# Side-chain substitutions in a minibinder against a bacterial DUF3015 domain-containing protein

A binder for this site has to cover exposed aromatic and aliphatic side chains while accommodating the lysines and acidic residues scattered among them. The target, a bacterial DUF3015 domain-containing protein, presents this mixed surface mostly on helices, and the starting design is a 66-residue minibinder with four helices of its own. Nothing here has been tested at the bench: the structures and all effects on binding are model predictions.

Target sequence: MITLLVPLAAFATTDHDSPNPSFGTQLSGCSAFFNLLSQSKSEFSEGMKGFAFAATNYSIVAFADASKAEVAAGKSMLSLADEFPNLMHDKAAFEKKFLTCVATLKTAELELRPRMDSTTKELVPEIFGEK

Starting binder sequence: MIYELFGDIDPDLFQAFRDLKRRRDRADDDDADEVDRLAFRKFRKEQNNPSFDRHAARAARYFLGF

Computed backbone of the complex, before any changes:
């Protein structure tokens, strides 16, 4: 009796296995943004592919559904096409979106990476670490 | 300064996405999700490159000031 209650309470106190569609949507939007930046001729374009790949995989964890994560990212890509001309005329907004997405990805690495299975962890490297 | 690093993005990317958005706006509810998946997959093809981890780590150090 006590053993059954203690393990259930200990495991049930974590929310890291529950879907978080809001966080998933945020990560899908950041993946779309990083994908767009990866099309630049910047020396960081390959790094942006890495950020996008990580954001996509964390969005899958957050949605608990790969199909929902892909749909959300695609929708975000289409919305970004409408937004991007404004971003190109507003340097402060562009840089705010970039830094917000980097912070979002760092939070995802901290909070969602422990929920990944070992196969996915081998594919999605730890970018920021615990520092 | 971040803006200047990425300011050469090809404007023709937006034409392809505007075309997909028109298709999405005309789509039935069932087809809209498929258009969204198509839009994502259009830019996904290089994400499975293992060298991304080294490039991502270098980018993180640069933008976060390590």
């Amino acid at each position: 009796m006590i053993t059954l209650l203690v393990p259930l309470a200990a495991f049930a106190t974590t929310d890291h296995d529950s879907p978080n569609p809001s966080f998933g949507t945020q990560l899908s939007g950041c993946s779309a943004f990083f994908n767009l930046l990866s099309q630049s001729k910047s020396e960081f374009s390959e790094g942006m592919k890495g950020f996008a790949f990580a954001a996509t995989n964390y969005s899958i964890v957050a949605f608990a559904d790969a199909s929902k994560a892909e749909v959300a990212a695609g929708k975000s890509m289409l919305s970004l096409a409408d937004e991007f001309p404004n971003l190109m005329h507003d340097k402060a907004a562009f840089e705010k979106k970039f830094l917000t997405c980097v912070a979002t990805l760092k939070t995802a690495e901290l909070e969602l990476r422990p929920r990944m299975d070992s196969t996915t962890k081998e594919l999605v490297p730890e970018i920021f670490g615990e520092k | 300064m971040i803006y200047e690093l990425f300011g050469d993005i090809d404007p023709d990317l937006f034409q392809a996405f505007r075309d997909l958005k028109r298709r999405r706006d005309r789509a039935d509810d069932d087809d809209a999700d498929e258009v969204d998946r198509l839009a994502f997959r259009k830019f996904r093809k290089e994400q499975n490159n293992p060298s991304f981890d080294r490039h991502a780590a270098r980018a993180a150090r640069y933008f976060l000031g390590f």

Each design is built on and compared with the working design, the best one up to that point. Residues belong to the binder unless marked as the target's.

## Design 1: Leu20Gly/Arg24Gln

Leu20Gly/Arg24Gln is predicted to be deleterious, and the complex has no reliable pose. In the working design, Leu20 in helix 2 grazes target Leu78, while Arg24 rests against it, close to the like charge of target Lys75. Glutamine removes that charge, but glycine removes a side chain and tends to destabilize helices. Either substitution could be responsible.

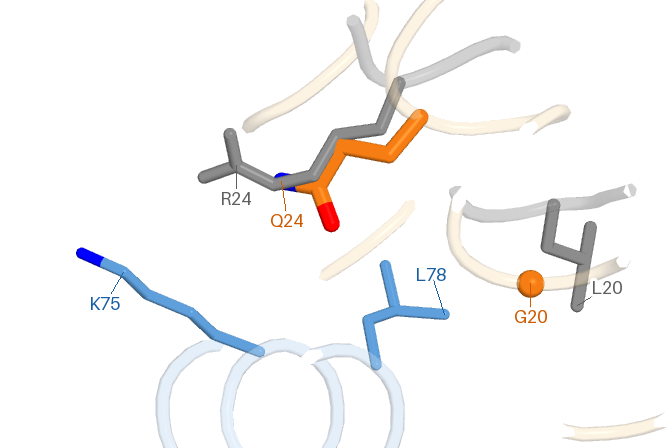
Leu20Gly/Arg24Gln laid onto the earlier design's pose near target Lys75 and Leu78, with old side chains in gray, new ones in orange and target residues in blue. The close-ups each come from a single predicted structure, whose polar contacts are dashed; the description keeps to bonds found in a majority of the models.

## Design 2: Arg24Phe/Asp53Glu/Arg58Trp

Together, Arg24Phe/Asp53Glu/Arg58Trp are predicted to be deleterious, again leaving the pose uncertain. Besides altering Arg24, they lengthen Asp53 in helix 4, which touches target Pro125, and remove the charge through which Arg58 pairs with target Glu43. The cost cannot be assigned to one position.

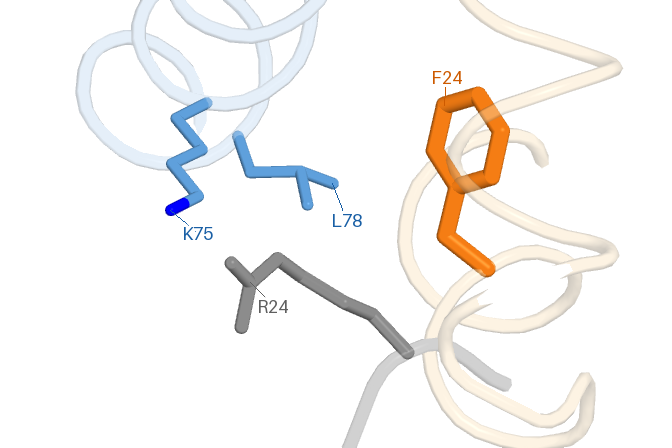
Arg24Phe beside target Lys75 and Leu78.

## Design 3: Ala60Asn

The single substitution Ala60Asn is predicted to be deleterious. Ala60 in helix 4 sits against target Phe51 and Phe128, and no dependable pose emerges with asparagine. A larger, polar amide probably fits poorly against these rings, which offer it little hydrogen bonding.

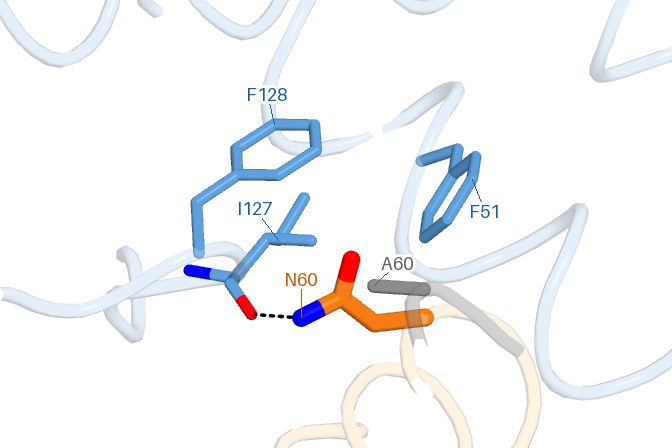
Ala60Asn with target Phe51, Ile127 and Phe128.

## Design 4: Ile2Val/Tyr3Phe

Ile2Val/Tyr3Phe, in helix 1, is predicted to be neutral. Valine keeps the contacts with target Glu95 and Phe98 but no longer reaches target Leu99. Phenylalanine retains the packing of Tyr3 while losing its hydrogen bond to the backbone of target Met88. Both trims seem tolerated, and the working design stands.

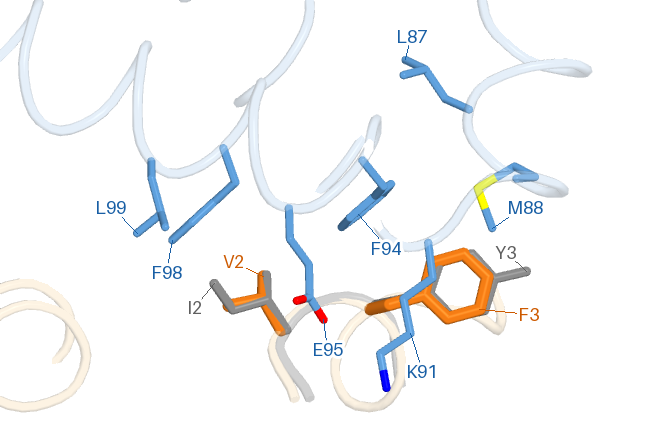
Ile2Val/Tyr3Phe with target Met88, Glu95, Phe98 and Leu99.

## Design 5: Arg41Trp/Tyr62Gln

The effect of Arg41Trp/Tyr62Gln is predicted to be neutral. Position 41 in helix 3 has no lasting target contact with either side chain. Gln62 gives up the tyrosine's packing against target Phe44, while other helix 4 contacts rearrange, so that ring appears dispensable here. Neither substitution is kept.

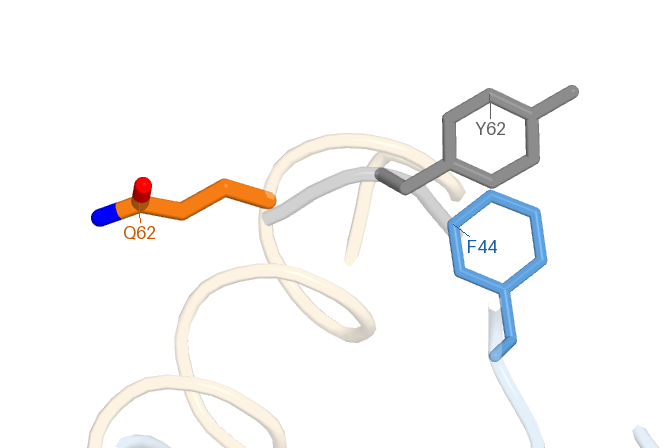
Tyr62Gln near target Phe44.

## Design 6: Arg24Trp

On its own, Arg24Trp is predicted to be deleterious, with no trustworthy pose. Removing the positive charge near target Lys75 and offering a ring to target Leu78 is therefore not enough. Arginine's flexible chain may suit this spot better than a rigid indole, though the contacts do not establish why.

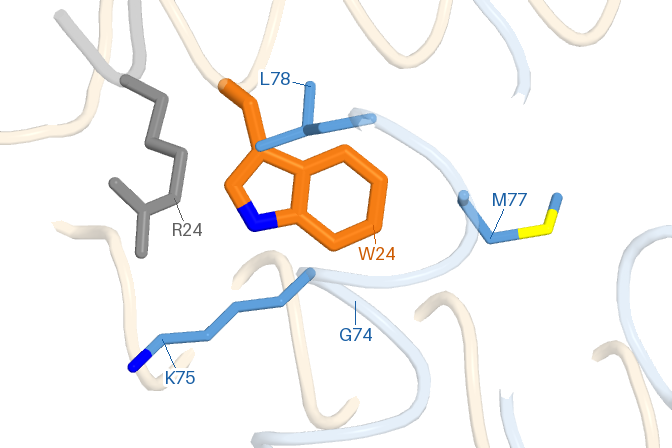
Arg24Trp with target Gly74, Lys75, Met77 and Leu78.

## Design 7: Phe6Tyr/Lys21Arg/Arg24Gln

Phe6Tyr/Lys21Arg/Arg24Gln is predicted to be deleterious, and the binder cannot be placed with confidence. Phe6 lies among target Leu37, Phe44, Met48 and Phe94, where an added hydroxyl could be costly to bury. Lys21 forms a salt bridge with target Asp82, which arginine could in principle preserve. The simultaneous loss of Arg24 confounds both readings.

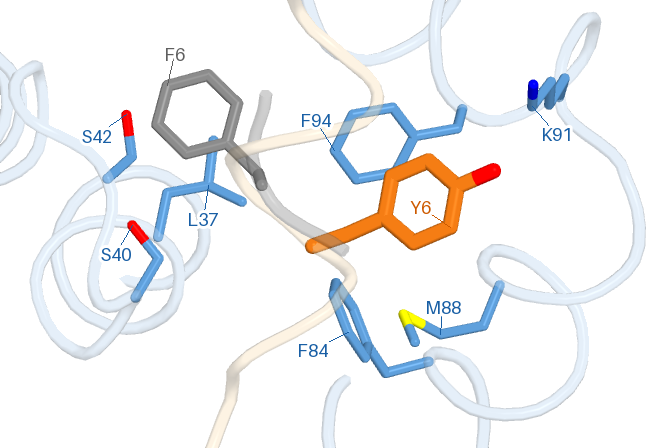
Phe6Tyr with target Leu37, Ser42, Phe84 and Phe94.

## Design 8: Tyr3Phe

Taken alone, Tyr3Phe is predicted to be neutral and is not adopted. The ring still lies against target Met88, Lys91, Phe94 and Glu95, and the backbone still hydrogen-bonds to that glutamate. The lost bond from the hydroxyl to target Met88 apparently contributes little.

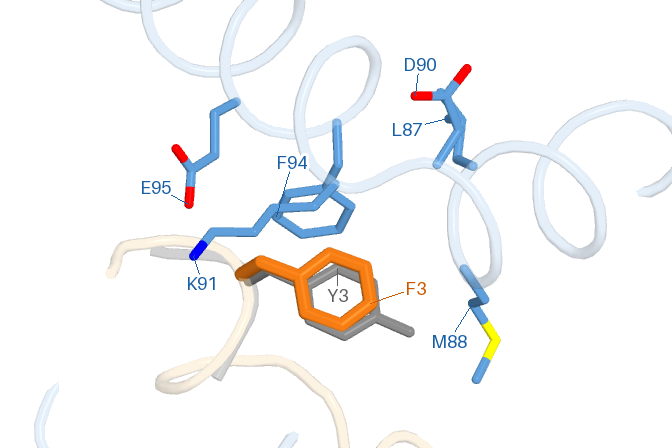
Tyr3Phe with target Met88, Lys91, Phe94 and Glu95.

## Design 9: Asp36Tyr/Phe66Tyr

Asp36Tyr/Phe66Tyr is predicted to be beneficial and becomes the working design. In helix 3, Tyr36 keeps the aspartate's contacts with target Val71, Gly74 and Lys75 and extends to target Leu78. A ring plausibly covers this largely nonpolar stretch better than a carboxylate. Arg24 is also no longer close to target Lys75, and the terminal Tyr66 gains a contact with target Lys131, so the credit cannot be divided.

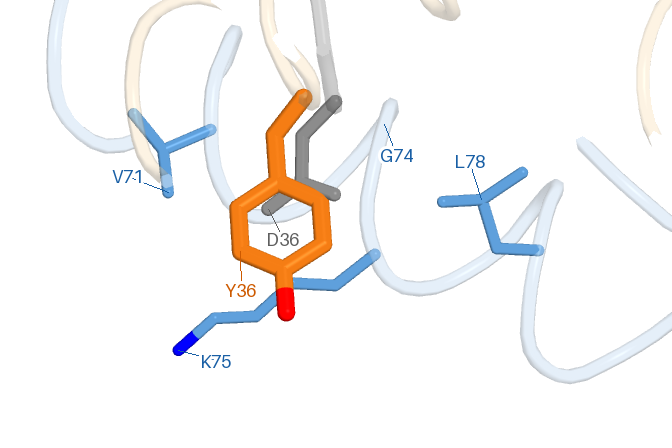
Asp36Tyr with target Val71, Gly74, Lys75 and Leu78.

## Design 10: Leu20Tyr/Asp53Leu/Tyr62Phe

The combination Leu20Tyr/Asp53Leu/Tyr62Phe is predicted to be neutral. Tyr20 only brushes target Leu78, as leucine did, and Phe62 stays against target Phe44. Leu53 reaches target Phe53 as well as Pro125, while Tyr66 leaves target Lys131. The added hydrophobic contact brings no evident net gain, and the set is dropped.

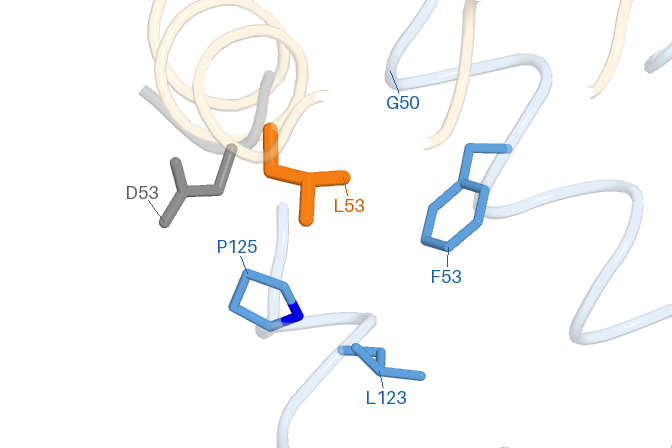
Asp53Leu with target Phe53 and Pro125.

## Design 11: Phe43Leu/Glu46Gln

In helix 3, Phe43Leu/Glu46Gln is predicted to be neutral, leaving the working design unchanged. Leucine keeps the contacts with target Asn35 and Met77 but loses target Ala32. Gln46 forfeits the glutamate's hydrogen bond to target Gln39 and just skims target Asn35. Position 43 seems not to require an aromatic ring.

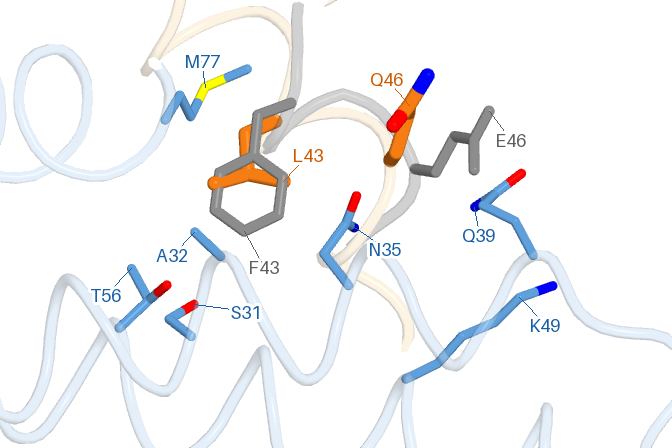
Phe43Leu/Glu46Gln with target Ala32, Asn35, Gln39 and Met77.

## Design 12: Gly7Ser/Phe43Met/Glu46Gln

Gly7Ser/Phe43Met/Glu46Gln is predicted to be beneficial, and all three substitutions are carried forward. Met43 keeps target Ala32 and Met77 and trades target Asn35 for Ala73, while Gln46 now hydrogen-bonds to that asparagine and rests on target Gln39. Flexible methionine may fit this space better than phenylalanine or leucine. However, Ser7 could act through the shape of its loop, although, like glycine, it hardly reaches target Met88.

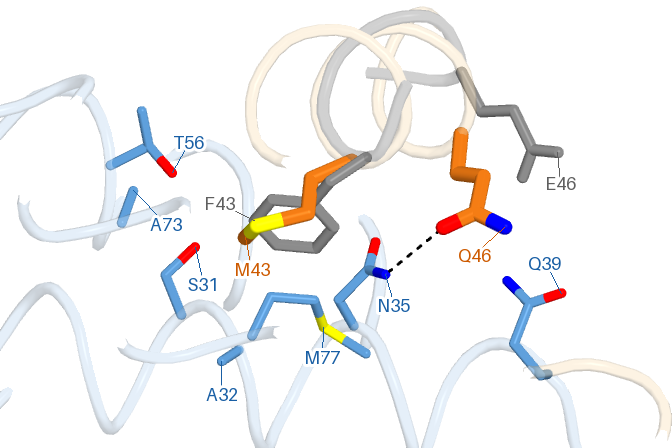
Phe43Met/Glu46Gln with target Ala32, Asn35, Gln39, Ala73 and Met77.

## Design 13: Asn49Ser/Phe52Ala

The pair Asn49Ser/Phe52Ala is predicted to be beneficial and joins the working design. Asn49, in the loop before helix 4, scarcely met target Glu46; serine hydrogen-bonds to it and contacts target Lys49. Ala52 surrenders the ring's packing on target Lys49, Gly50 and Phe53, keeping only a faint touch on the glycine. Less bulk may let the loop approach its polar partner, but neither substitution is tested alone.

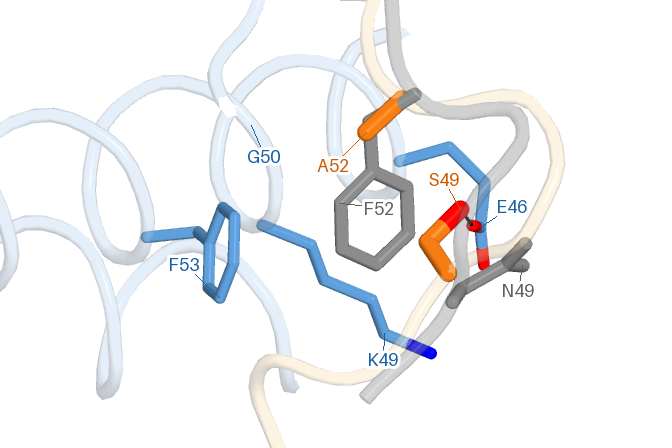
Asn49Ser/Phe52Ala with target Glu46, Lys49, Gly50 and Phe53.

## Design 14: Arg24Trp/Ala56Thr

Arg24Trp/Ala56Thr is predicted to be strongly deleterious. Arg24 by now only grazes target Leu78, and tryptophan finds no stable contact. Thr56 has the same neighbors as alanine, target Gly50, Phe51 and Ile127, but its branched side chain may push helix 4 outward. Consistent with a shift, Ser49 loses its hydrogen bond and Gln47 leaves target Phe53. Since Arg24Trp was unfavorable alone, threonine's share is uncertain.

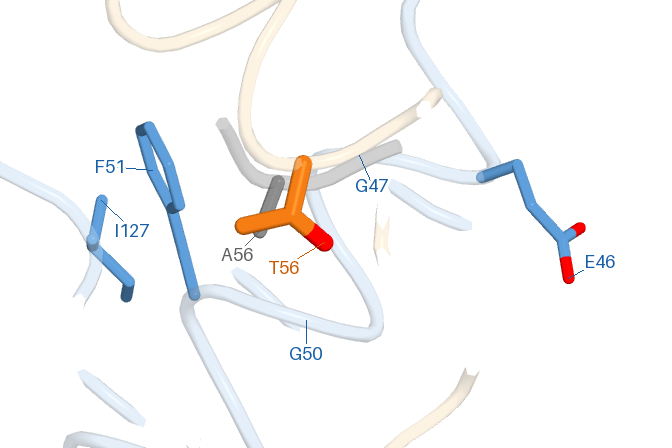
Ala56Thr with target Gly50, Phe51 and Ile127.

## Design 15: Leu5Trp/Asp53Glu/Ala59Met

As a set, Leu5Trp/Asp53Glu/Ala59Met is predicted to be strongly deleterious. Trp5 stays on target Phe44 and adds a backbone hydrogen bond to target Ser42, and Glu53 remains on target Pro125. Met59 leaves the alanine's partner, target Phe51, for target Phe44 and Met48, while Asp8 loses its hold on target Lys41. Crowding around target Phe44 by two enlarged side chains is a possible cause.

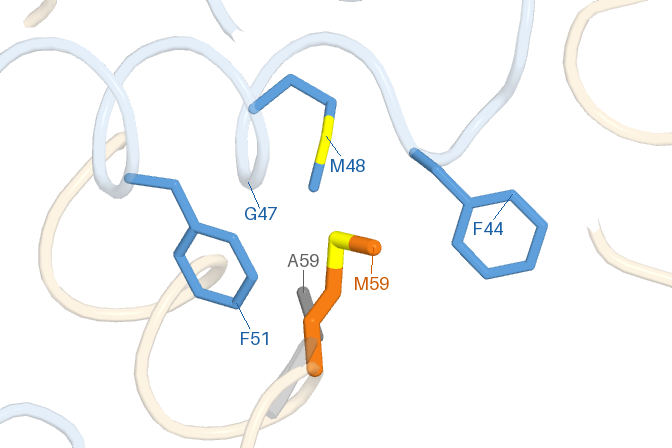
Ala59Met with target Phe44, Gly47, Met48 and Phe51.

## Design 16: Glu4Gln/Phe6Leu/Phe63Val

Glu4Gln/Phe6Leu/Phe63Val is predicted to be deleterious by a wide margin. Gln4 loses the salt bridge to target Lys91. Leu6 keeps target Phe94 but abandons target Leu37, Phe44 and Met48 for Phe84 and Met88, and Val63 no longer reaches target Phe98. Helix 1 appears to reseat itself, perhaps because the smaller side chains underfill the hydrophobic patch, although the lost charge may also matter.

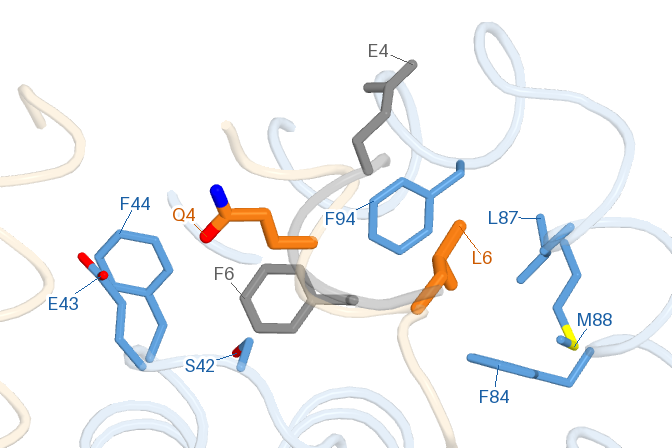
Glu4Gln/Phe6Leu with target Ser42, Phe44, Phe84, Met88 and Phe94.

## Design 17: Ala59Tyr

By itself, Ala59Tyr is predicted to be deleterious. Tyrosine contacts target Phe44 and Gly47 and hydrogen-bonds to the backbone of target Glu43. It loses target Phe51, however, and the salt bridge from Arg58 to target Glu43 disappears. Methionine also left that phenylalanine, suggesting that position 59 suits a small side chain despite the new contacts available to a large one.

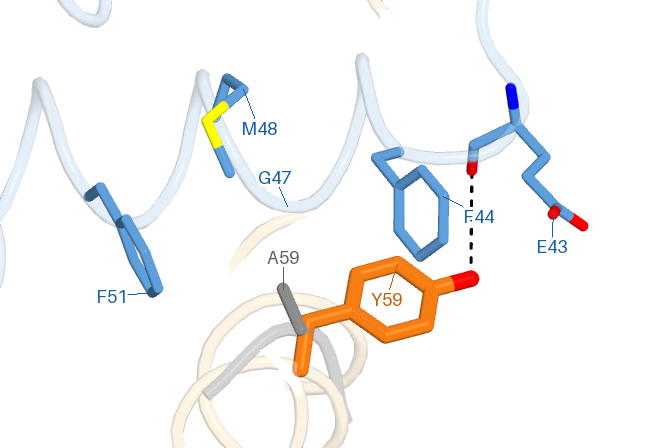
Ala59Tyr with target Glu43, Phe44, Gly47 and Phe51.

## Design 18: Tyr3Val

Tyr3Val is predicted to be beneficial and enters the working design. Valine still packs against target Met88, Lys91 and Phe94, without the tyrosine's hydrogen bonds or its contact with target Glu95. Ile2 gains target Phe94, Leu5 and Asp10 form backbone hydrogen bonds to target Ser42 and Gln39, respectively, and Glu4 is no longer near the like-charged target Glu95. Because phenylalanine was neutral, the gain probably comes from shedding the ring and letting helix 1 settle.

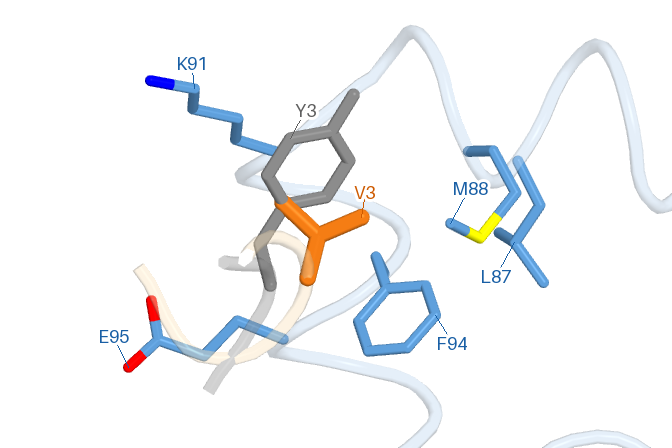
Tyr3Val with target Met88, Lys91, Phe94 and Glu95.

## Design 19: Asp53Arg/Ala57Arg

Asp53Arg/Ala57Arg is predicted to be deleterious and is not retained. Arg53 keeps the contact with target Pro125. Where Ala57 hardly touched target Ile127, arginine packs against it and hydrogen-bonds to the backbone of target Glu126. Elsewhere, Asp10 loses its backbone bond and Arg18 leaves target Ala81. The local contacts do not explain the outcome.

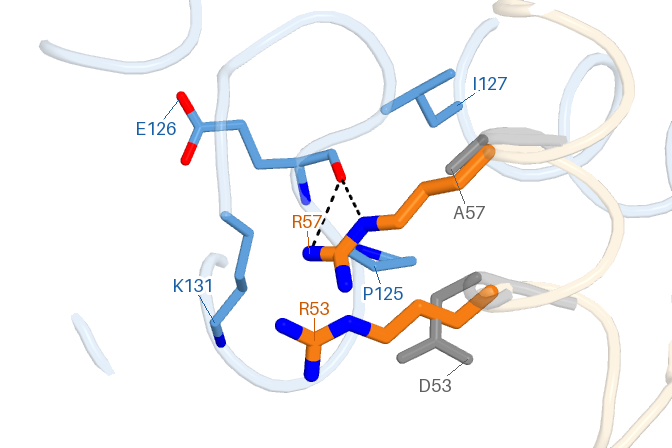
Asp53Arg/Ala57Arg with target Pro125, Glu126, Ile127 and Lys131.

## The final design

Design 18 is the best overall, carrying Tyr3Val/Gly7Ser/Asp36Tyr/Phe43Met/Glu46Gln/Asn49Ser/Phe52Ala/Phe66Tyr. It is predicted to be a large improvement on the start, and its interface is modelled with confidence.

Final binder sequence: MIVELFSDIDPDLFQAFRDLKRRRDRADDDDADEVYRLAFRKMRKQQNSPSADRHAARAARYFLGY

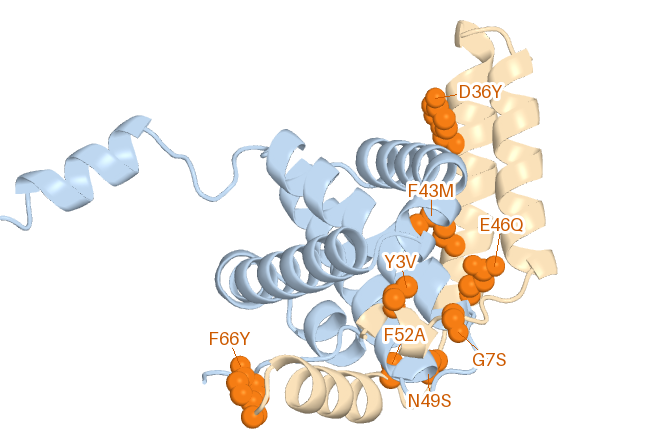
The whole final complex, with the target in pale blue, the binder in pale orange and side chains that differ from the start as orange spheres.

## What this target wants from a binder

The predictions favor hydrophobic side chains sized to their surroundings. Phe6 and Phe63 cover the patch around target Phe44 and Phe98, with Ile2 and a compact Val3 beside target Phe94. Phe14, Phe17, Phe40 and Leu64 add nonpolar contacts, though none was varied. Along the target helix from Val71 to Leu78, the favored designs place an aromatic Tyr36 and a flexible Met43, each introduced with other substitutions.

Facing target Phe51, the predictions favor alanine at positions 59 and 60, and less certainly at 56. The favored polar contacts include Ser49 with target Glu46, and salt bridges from Glu4 and Lys21 to target Lys91 and Asp82.

The predictions argue against bulk at position 59, a polar amide at 60, and shrinking Phe6 and Phe63 while neutralizing Glu4. They also favor keeping Arg24, since every design that replaces it fares worse, for reasons its sparse contacts leave unclear. An extra hydrogen bond or hydrophobic contact is not reliably a predicted gain, particularly when existing contacts are lost along with it.